Student: A pair of prolines, side by side in a loop, marks this site on a bacterial ABM domain-containing protein. The binder is a nanobody.

The target sequence is: MSIWVILKSQVKSEKYDDLMGFLEKNLPRVRSFPGCFGVSVQRSSDDRTMLFQERWLSRSHHESYLESISQNGVMEALAGFLEKPPEILYLEDVDI

The starting nanobody is: EVQLVESGGGLVQAGGSLRLSCVASGITISRNQLAWYRQPPGNERDWVATILLSKTYYADSVKGRFTVSRDNAKNTLYLQMNSLEPEDTATYYCWDNDYDIWGQGTLVTVSS

Predicted structure:
Amino acid sequence: MSIWVILKSQVKSEKYDDLMGFLEKNLPRVRSFPGCFGVSVQRSSDDRTMLFQERWLSRSHHESYLESISQNGVMEALAGFLEKPPEILYLEDVDI
Amino acid sequence: EVQLVESGGGLVQAGGSLRLSCVASGITISRNQLAWYRQPPGNERDWVATILLSKTYYADSVKGRFTVSRDNAKNTLYLQMNSLEPEDTATYYCWDNDYDIWGQGTLVTVSS
């Protein structure tokens, strides 16, 4: 059963526009990674919170993506825009 | 029951070192995102350090002085704190992101 992966990030003061430029270059990479079904991005009105709503085949596929970006420097670059690493939730649909 | 229990806090002189432990029970933490936070007296809880997969991340104020690590055999998260400063005085909490649970905290007091 595919899952939701929700990432909640706190964006450093004055880094929102730079982060947007970074994401424009890098979101195609996550969207094309094996097991990724999609990524949508939302922001709070003050630009301090950014939410990534992602659909993945499994938690293991997402963990493989995280490992890939930890090896190629993308995760380190992303961390430079954030106050701390994102909070990550692995969620299943509720049939109601 | 799932618990995180911190220990190792205490009174230490500026420039000293201290090692905090966070023992998990009822869950296995071997691949979870784990973090240390601290709450200085009268202030909000601040992020200190995170271990995610094979990588560690640190707040700027502690880089080069603090080291987070995990011992899977003991189901324990550690924070090694070196070159302590009075500004490091706080209650230190461990947090497991995957289960969204916190420990009770351990007090660290750094005297000048």
């Amino acid at each position: 059963m595919s899952i939701w992966v929700i990432l909640k990030s706190q964006v450093k003061s004055e880094k929102y526009d730079d982060l947007m430029g970074f994401l424009e270059k890098n979101l195609p990479r996550v969207r094309s990674f094996p097991g990724c079904f999609g990524v949508s991005v939302q922001r709070s009105s003050d630009d301090r919170t950014m939410l990534f709503q992602e659909r993945w085949l499994s938690r293991s596929h997402h963990e493989s993506y995280l490992e890939s970006i930890s090896q190629n420097g993308v995760m380190e670059a992303l961390a430079g825009f954030l106050e701390k690493p994102p909070e990550i939730l692995y969620l299943e649909d509720v049939d109601i | 029951e799932v618990q995180l229990v911190e220990s190792g806090g205490g009174l230490v002189q500026a420039g000293g070192s201290l090692r905090l432990s966070c023992v998990a029970s009822g869950i296995t933490i071997s691949r979870n995102q784990l973090a240390w936070y601290r709450q200085p007296p009268g202030n909000e809880r601040d992020w200190v350090a995170t271990i995610l997969l094979s990588k560690t991340y640190y707040a700027d104020s502690v880089k080069g002085r603090f080291t987070v690590s995990r011992d899977n055999a003991k189901n324990t998260l550690y924070l090694q704190m070196n070159s302590l400063e009075p500004e490091d005085t706080a209650t230190y909490y461990c947090w497991d992101n995957d289960y969204d649970i916190w420990g009770q905290g351990t007090l660290v007091t750094v005297s000048s």

How should I read the comparisons?

Tutor: Structures and outcomes alike are computed, with no experiment behind them. Numbering runs sequentially along each chain, not by an antibody scheme. The prolines are the target's P85 and P86, near a strand carrying E87 and I88 and helices carrying R59, E63, L66 and M75. Substitutions are always in the binder, and each trial is compared with the parent sequence, the best design so far.

Student: R31, in CDR1, forms a salt bridge with the target's E63. Is R31W better, worse or the same?

Tutor: Far worse, by prediction. No reliable binding arrangement emerges, probably because tryptophan has no positive charge to offer E63.

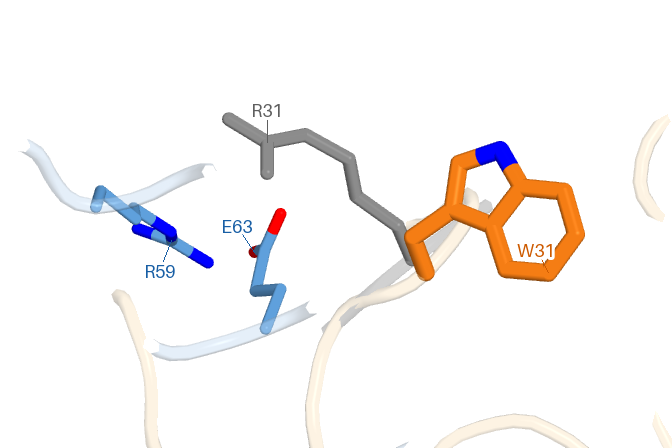
R31W near the target's R59 and E63, with the old side chain gray, the new one orange and target residues blue. Each close-up shows one of several predicted models, with close polar atoms joined by dashes; the description keeps to bonds found in a majority of the models.

Student: Y57, in CDR2, rests against the target's M75, A79 and P85. What does R31N+Y57N do to binding?

Tutor: It greatly weakens predicted binding, leaving the complex uncertain. A salt bridge and an aromatic contact disappear together, so this trial cannot apportion blame.

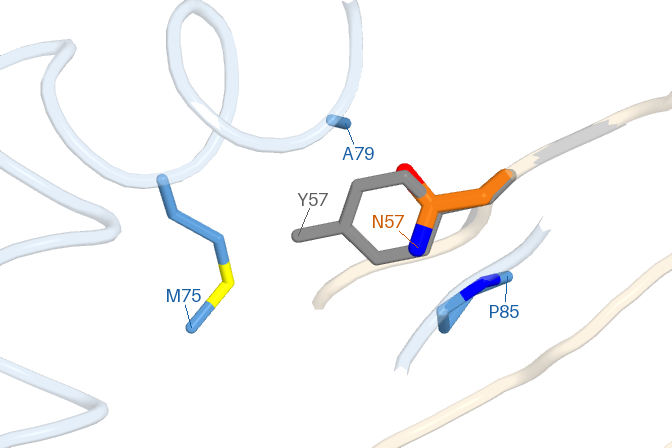
Y57N near the target's M75, A79 and P85, with the variant laid onto the parent's pose.

Student: L52, in CDR2, grazes the target's L66 and M75. N97, in CDR3, lies against the target's I88 and hydrogen-bonds to its backbone. How does L52F+N97F affect the bound state?

Tutor: The modelled bound state is strongly destabilised, with no dependable placement. Phenylalanine's side chain cannot make that hydrogen bond, and either ring might crowd the interface.

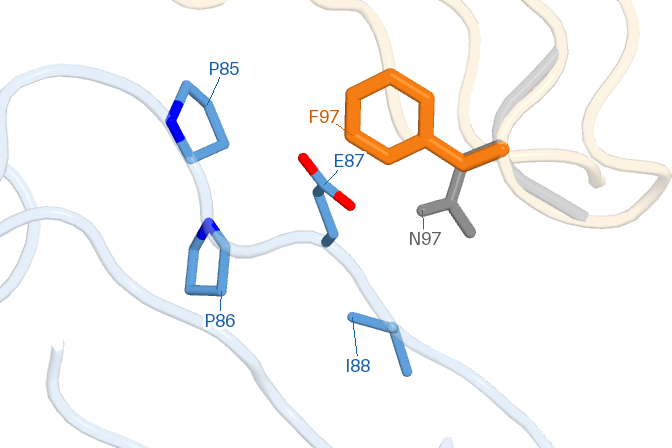
N97F near the target's P85 to I88, with the variant laid onto the parent's pose.

Student: S54, also in CDR2, only brushes the target's E67 and S70. What happens with L52F+S54R?

Tutor: Predicted binding gets much weaker, and the nanobody finds no convincing position. Both side chains grow, so crowding is plausible, though their effects aren't separated.

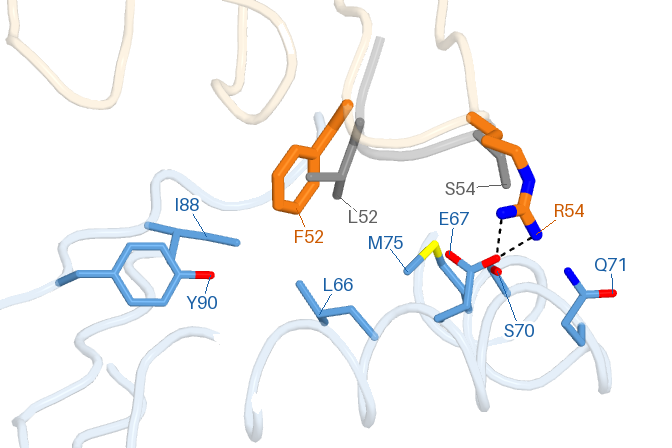
L52F+S54R amid target residues including L66, E67, S70 and M75.

Student: Is the binder worse with Y57N alone, replacing the ring beside M75, A79 and P85?

Tutor: Yes, it is predicted to bind far worse, with no trustworthy arrangement. A small polar amide probably cannot cover that nonpolar patch, and this loss could by itself explain the R31N+Y57N result.

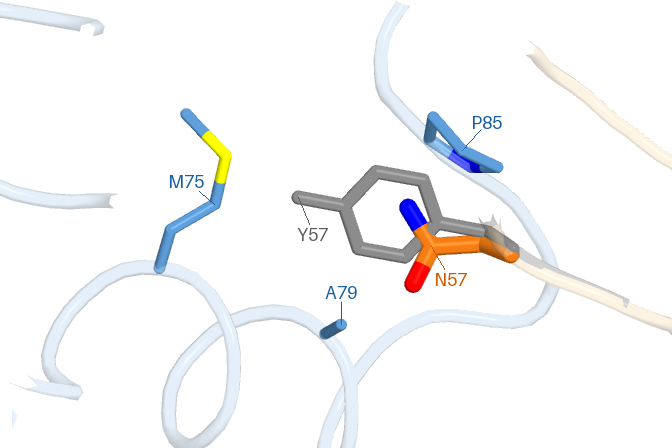
Y57N alone near the target's M75, A79 and P85, laid onto the parent's pose.

Student: Q33, in CDR1, hydrogen-bonds to the backbone of the target's P86, and L53, in CDR2, leans on the target's L66. Is Q33L+L53F a stronger binder or a weaker one?

Tutor: A much weaker one, computationally, and its placement is unresolved. Leucine lacks glutamine's hydrogen-bonding amide, which may matter, but L53F could also contribute.

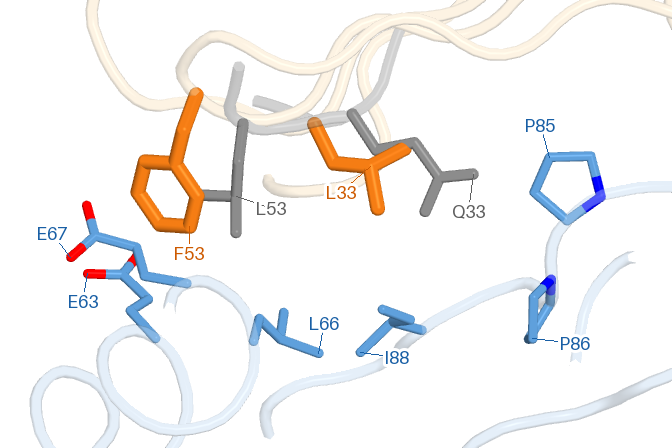
Q33L+L53F amid target residues including L66, P86 and I88.

Student: Y57W puts a larger ring where tyrosine meets M75, A79 and P85. Better, worse or the same?

Tutor: Predicted to be far worse, without a credible complex. Aromatic character is evidently not enough, and the double ring may be too bulky here.

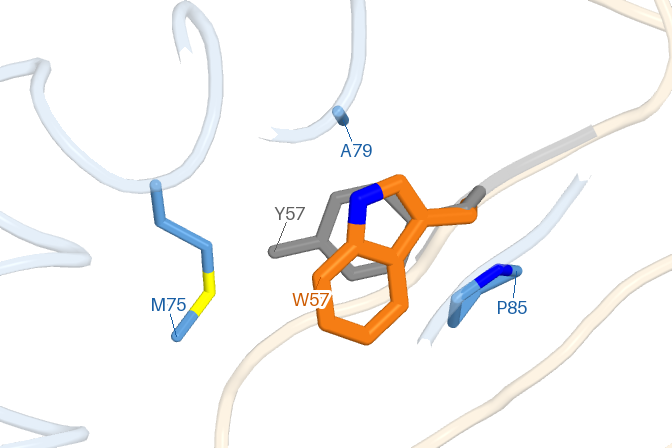
Y57W near the target's M75, A79 and P85.

Student: What does L52F do by itself, given leucine's light contact with L66 and M75?

Tutor: It weakens predicted binding, though less than either pair containing it. The placement is again uncertain. Light contact need not mean there is room for a rigid ring.

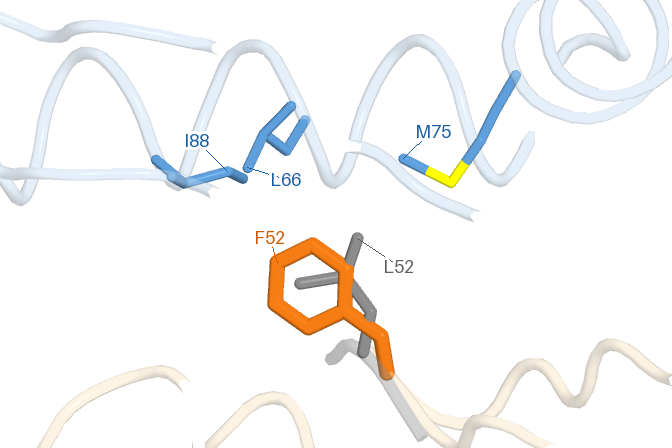
L52F near the target's L66, M75 and I88.

Student: N32, in CDR1, just reaches the target's R59. What is the impact of N32D on the bound state?

Tutor: The computed bound state is essentially unaltered. D32 forms a salt bridge with the target's R59 and a hydrogen bond to its Y90, but also presses against its negative E63. Repulsion may cancel the gains. The binder's W47 also loses contact with the target's E83. The parent sequence stays.

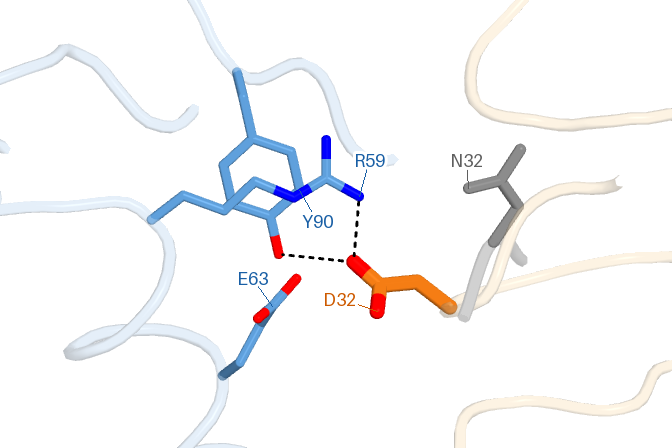
N32D near the target's R59, E63 and Y90.

Student: Q33 and N97 hydrogen-bond to the target backbone at P86 and I88. What happens with Q33L+N97L?

Tutor: Predicted binding gets far weaker, with no settled arrangement. Covering backbone polar groups with nonpolar side chains is probably costly, although neither substitution is tested alone.

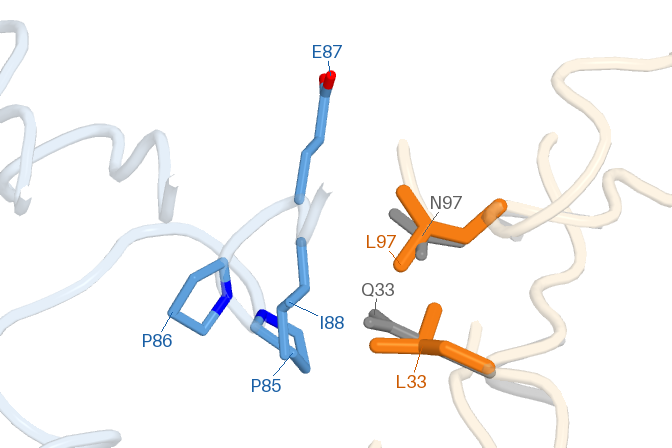
Q33L+N97L near the target's P85 to I88, with the variant laid onto the parent's pose.

Student: K55, in CDR2, touches the target's S70 and hydrogen-bonds to its backbone. D98, in CDR3, forms a salt bridge with the target's R59. Is the binder worse after K55M+D98E?

Tutor: No, it is predicted to bind far better, and becomes the parent sequence. M55 nestles against L66 and S70, while E98 keeps the salt bridge. The binder's R31 backbone gains a hydrogen bond to R59, and Q33 gains one to the I88 backbone, although W47 leaves E83. Methionine may suit the nonpolar helix surface, and glutamate's longer reach may ease the fit, but the credit can't be divided.

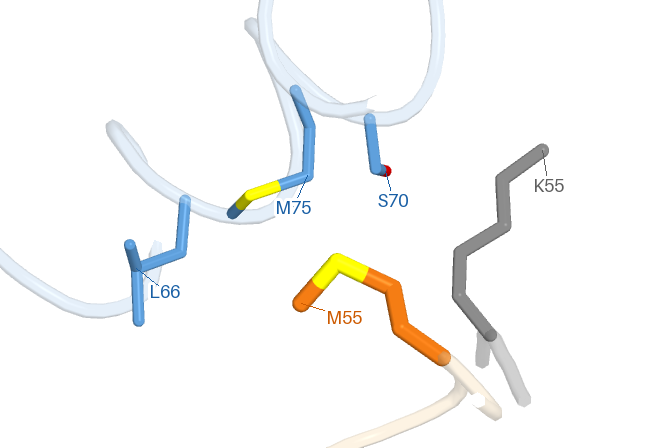
K55M near the target's L66, S70 and M75.

Student: N32 still only skims R59, and W95, in CDR3, lies against the target's E87. Is N32H+W95R stronger or weaker?

Tutor: Stronger, in the prediction, so both substitutions join the parent sequence. H32 still hardly meets R59, whereas R95 forms a salt bridge with E87. That pairing plausibly outweighs the nearby positive charge of the target's K84 and the loss of N97's hydrogen bond to I88, though W95R isn't isolated.

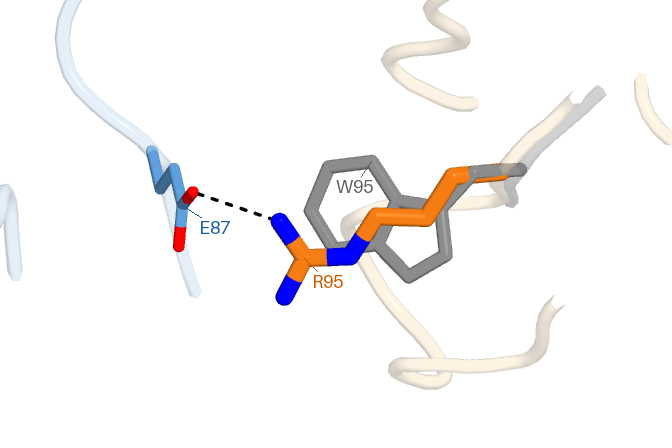
W95R near the target's E87.

Student: Y57 now contacts M75 and P85. Is Y57F better, worse or the same?

Tutor: Better, as modelled, and it is carried forward. F57 touches both and restores contact with A79. Only the hydroxyl is removed. Together with the asparagine and tryptophan results on the starting design, this suggests the patch prefers a single nonpolar ring.

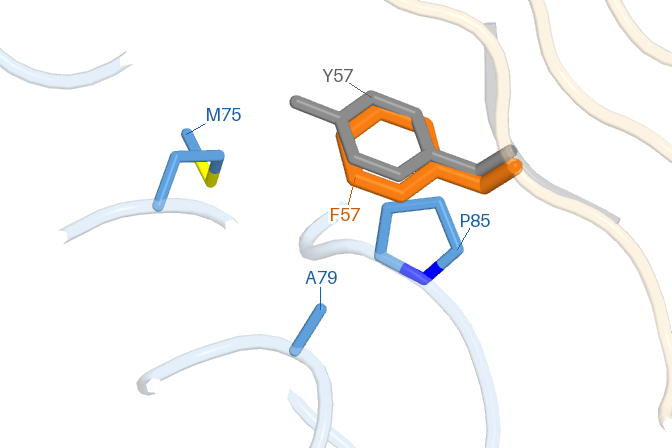
Y57F near the target's M75, A79 and P85.

Student: L53 now sits against the target's E63 and L66. What does L53Y do to binding?

Tutor: Nothing notable; predicted binding holds steady. Y53 keeps both contacts and hydrogen-bonds to E63, but the binder's L52 loses its contact with L66, perhaps an even trade. The parent sequence keeps leucine.

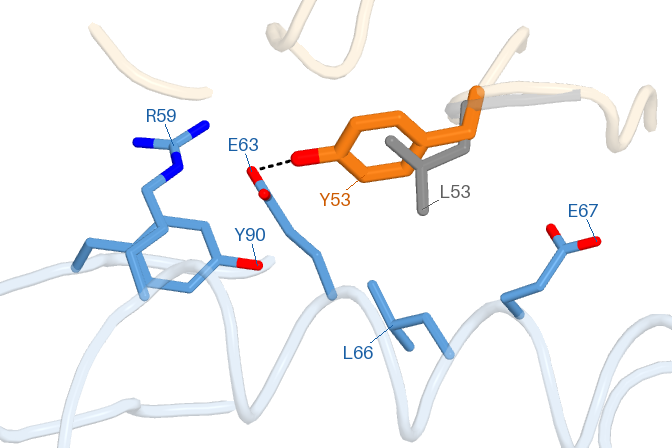
L53Y amid target residues including E63 and L66.

Student: S54 makes only glancing contact with S70. How does S54E affect the bound state?

Tutor: The modelled bound state is about as stable as before. E54 makes no lasting contact with the target, so it probably has little to add or disturb. Serine stays.

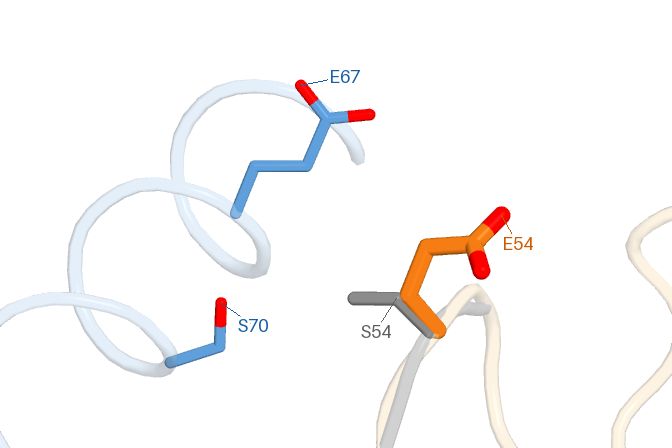
S54E near the target's E67 and S70.

Student: R31 pairs with E63 and hydrogen-bonds through its backbone to R59, despite their like charges. Q33 holds the P86 backbone. What happens with R31Y+Q33V?

Tutor: Predicted binding gets much weaker, and the nanobody shifts. Y31 merely rests on the target's E63, and V33 on its P85. The binder's L53 and M55 pick up helix contacts, but its framework residues Y37 and W47 lose their hold on the target's K84, and W47 also leaves P85. The added nonpolar contact apparently cannot replace the polar anchors.

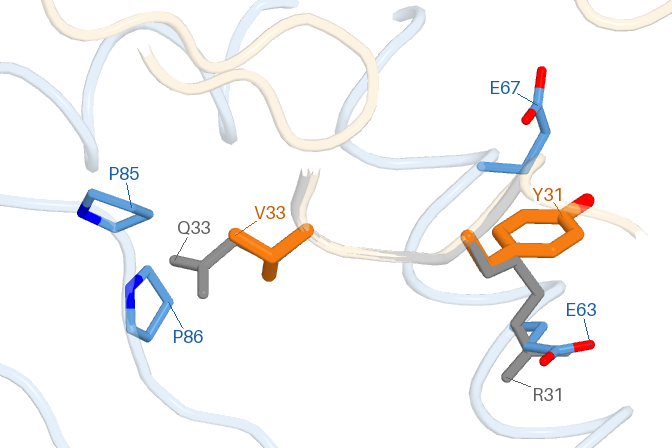
R31Y+Q33V near the target's E63, E67, P85 and P86, with the parent binder laid onto the new pose.

Student: Which design comes out best overall?

Tutor: The one carrying N32H+K55M+Y57F+W95R+D98E. It is predicted to bind far better than the start, with a confidently modelled interface.

Its sequence is: EVQLVESGGGLVQAGGSLRLSCVASGITISRHQLAWYRQPPGNERDWVATILLSMTFYADSVKGRFTVSRDNAKNTLYLQMNSLEPEDTATYYCRDNEYDIWGQGTLVTVSS

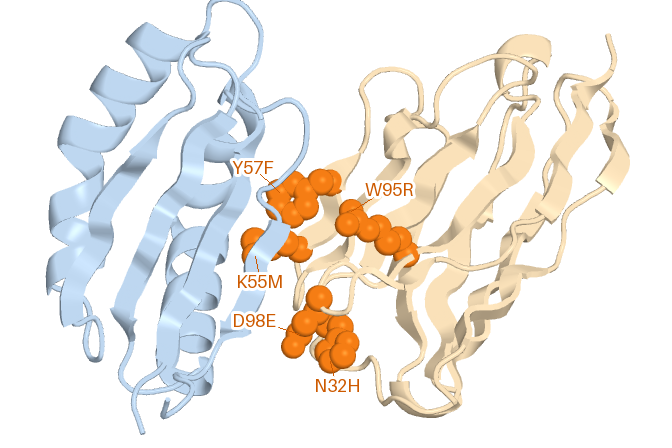
The final complex, with the target pale blue, the binder pale orange and side chains that differ from the start as orange spheres.

Student: So what does this target want from a binder?

Tutor: The predictions favor a nonpolar core supported by matched charges. The binder's F57 covers the target's M75, A79 and P85. Its L52 and L53 meet L66, and its M55 lies against S70 and M75. Around these, the design places arginine at 31 for the target's E63, arginine at 95 for E87, and glutamate at 98 for R59. The binder's Q33 hydrogen-bonds to the P86 backbone, while Y37, W47 and T50 hold the loop at K84 and P85.

The predictions argue against asparagine or tryptophan at binder position 57, phenylalanine at 52, and losing the charge at 31. Nonpolar replacements at 33 and 97 also look risky, though they appear only in pairs. Extra polar contacts, as with N32D and L53Y, bring no predicted gain when they come with repulsion or lost packing.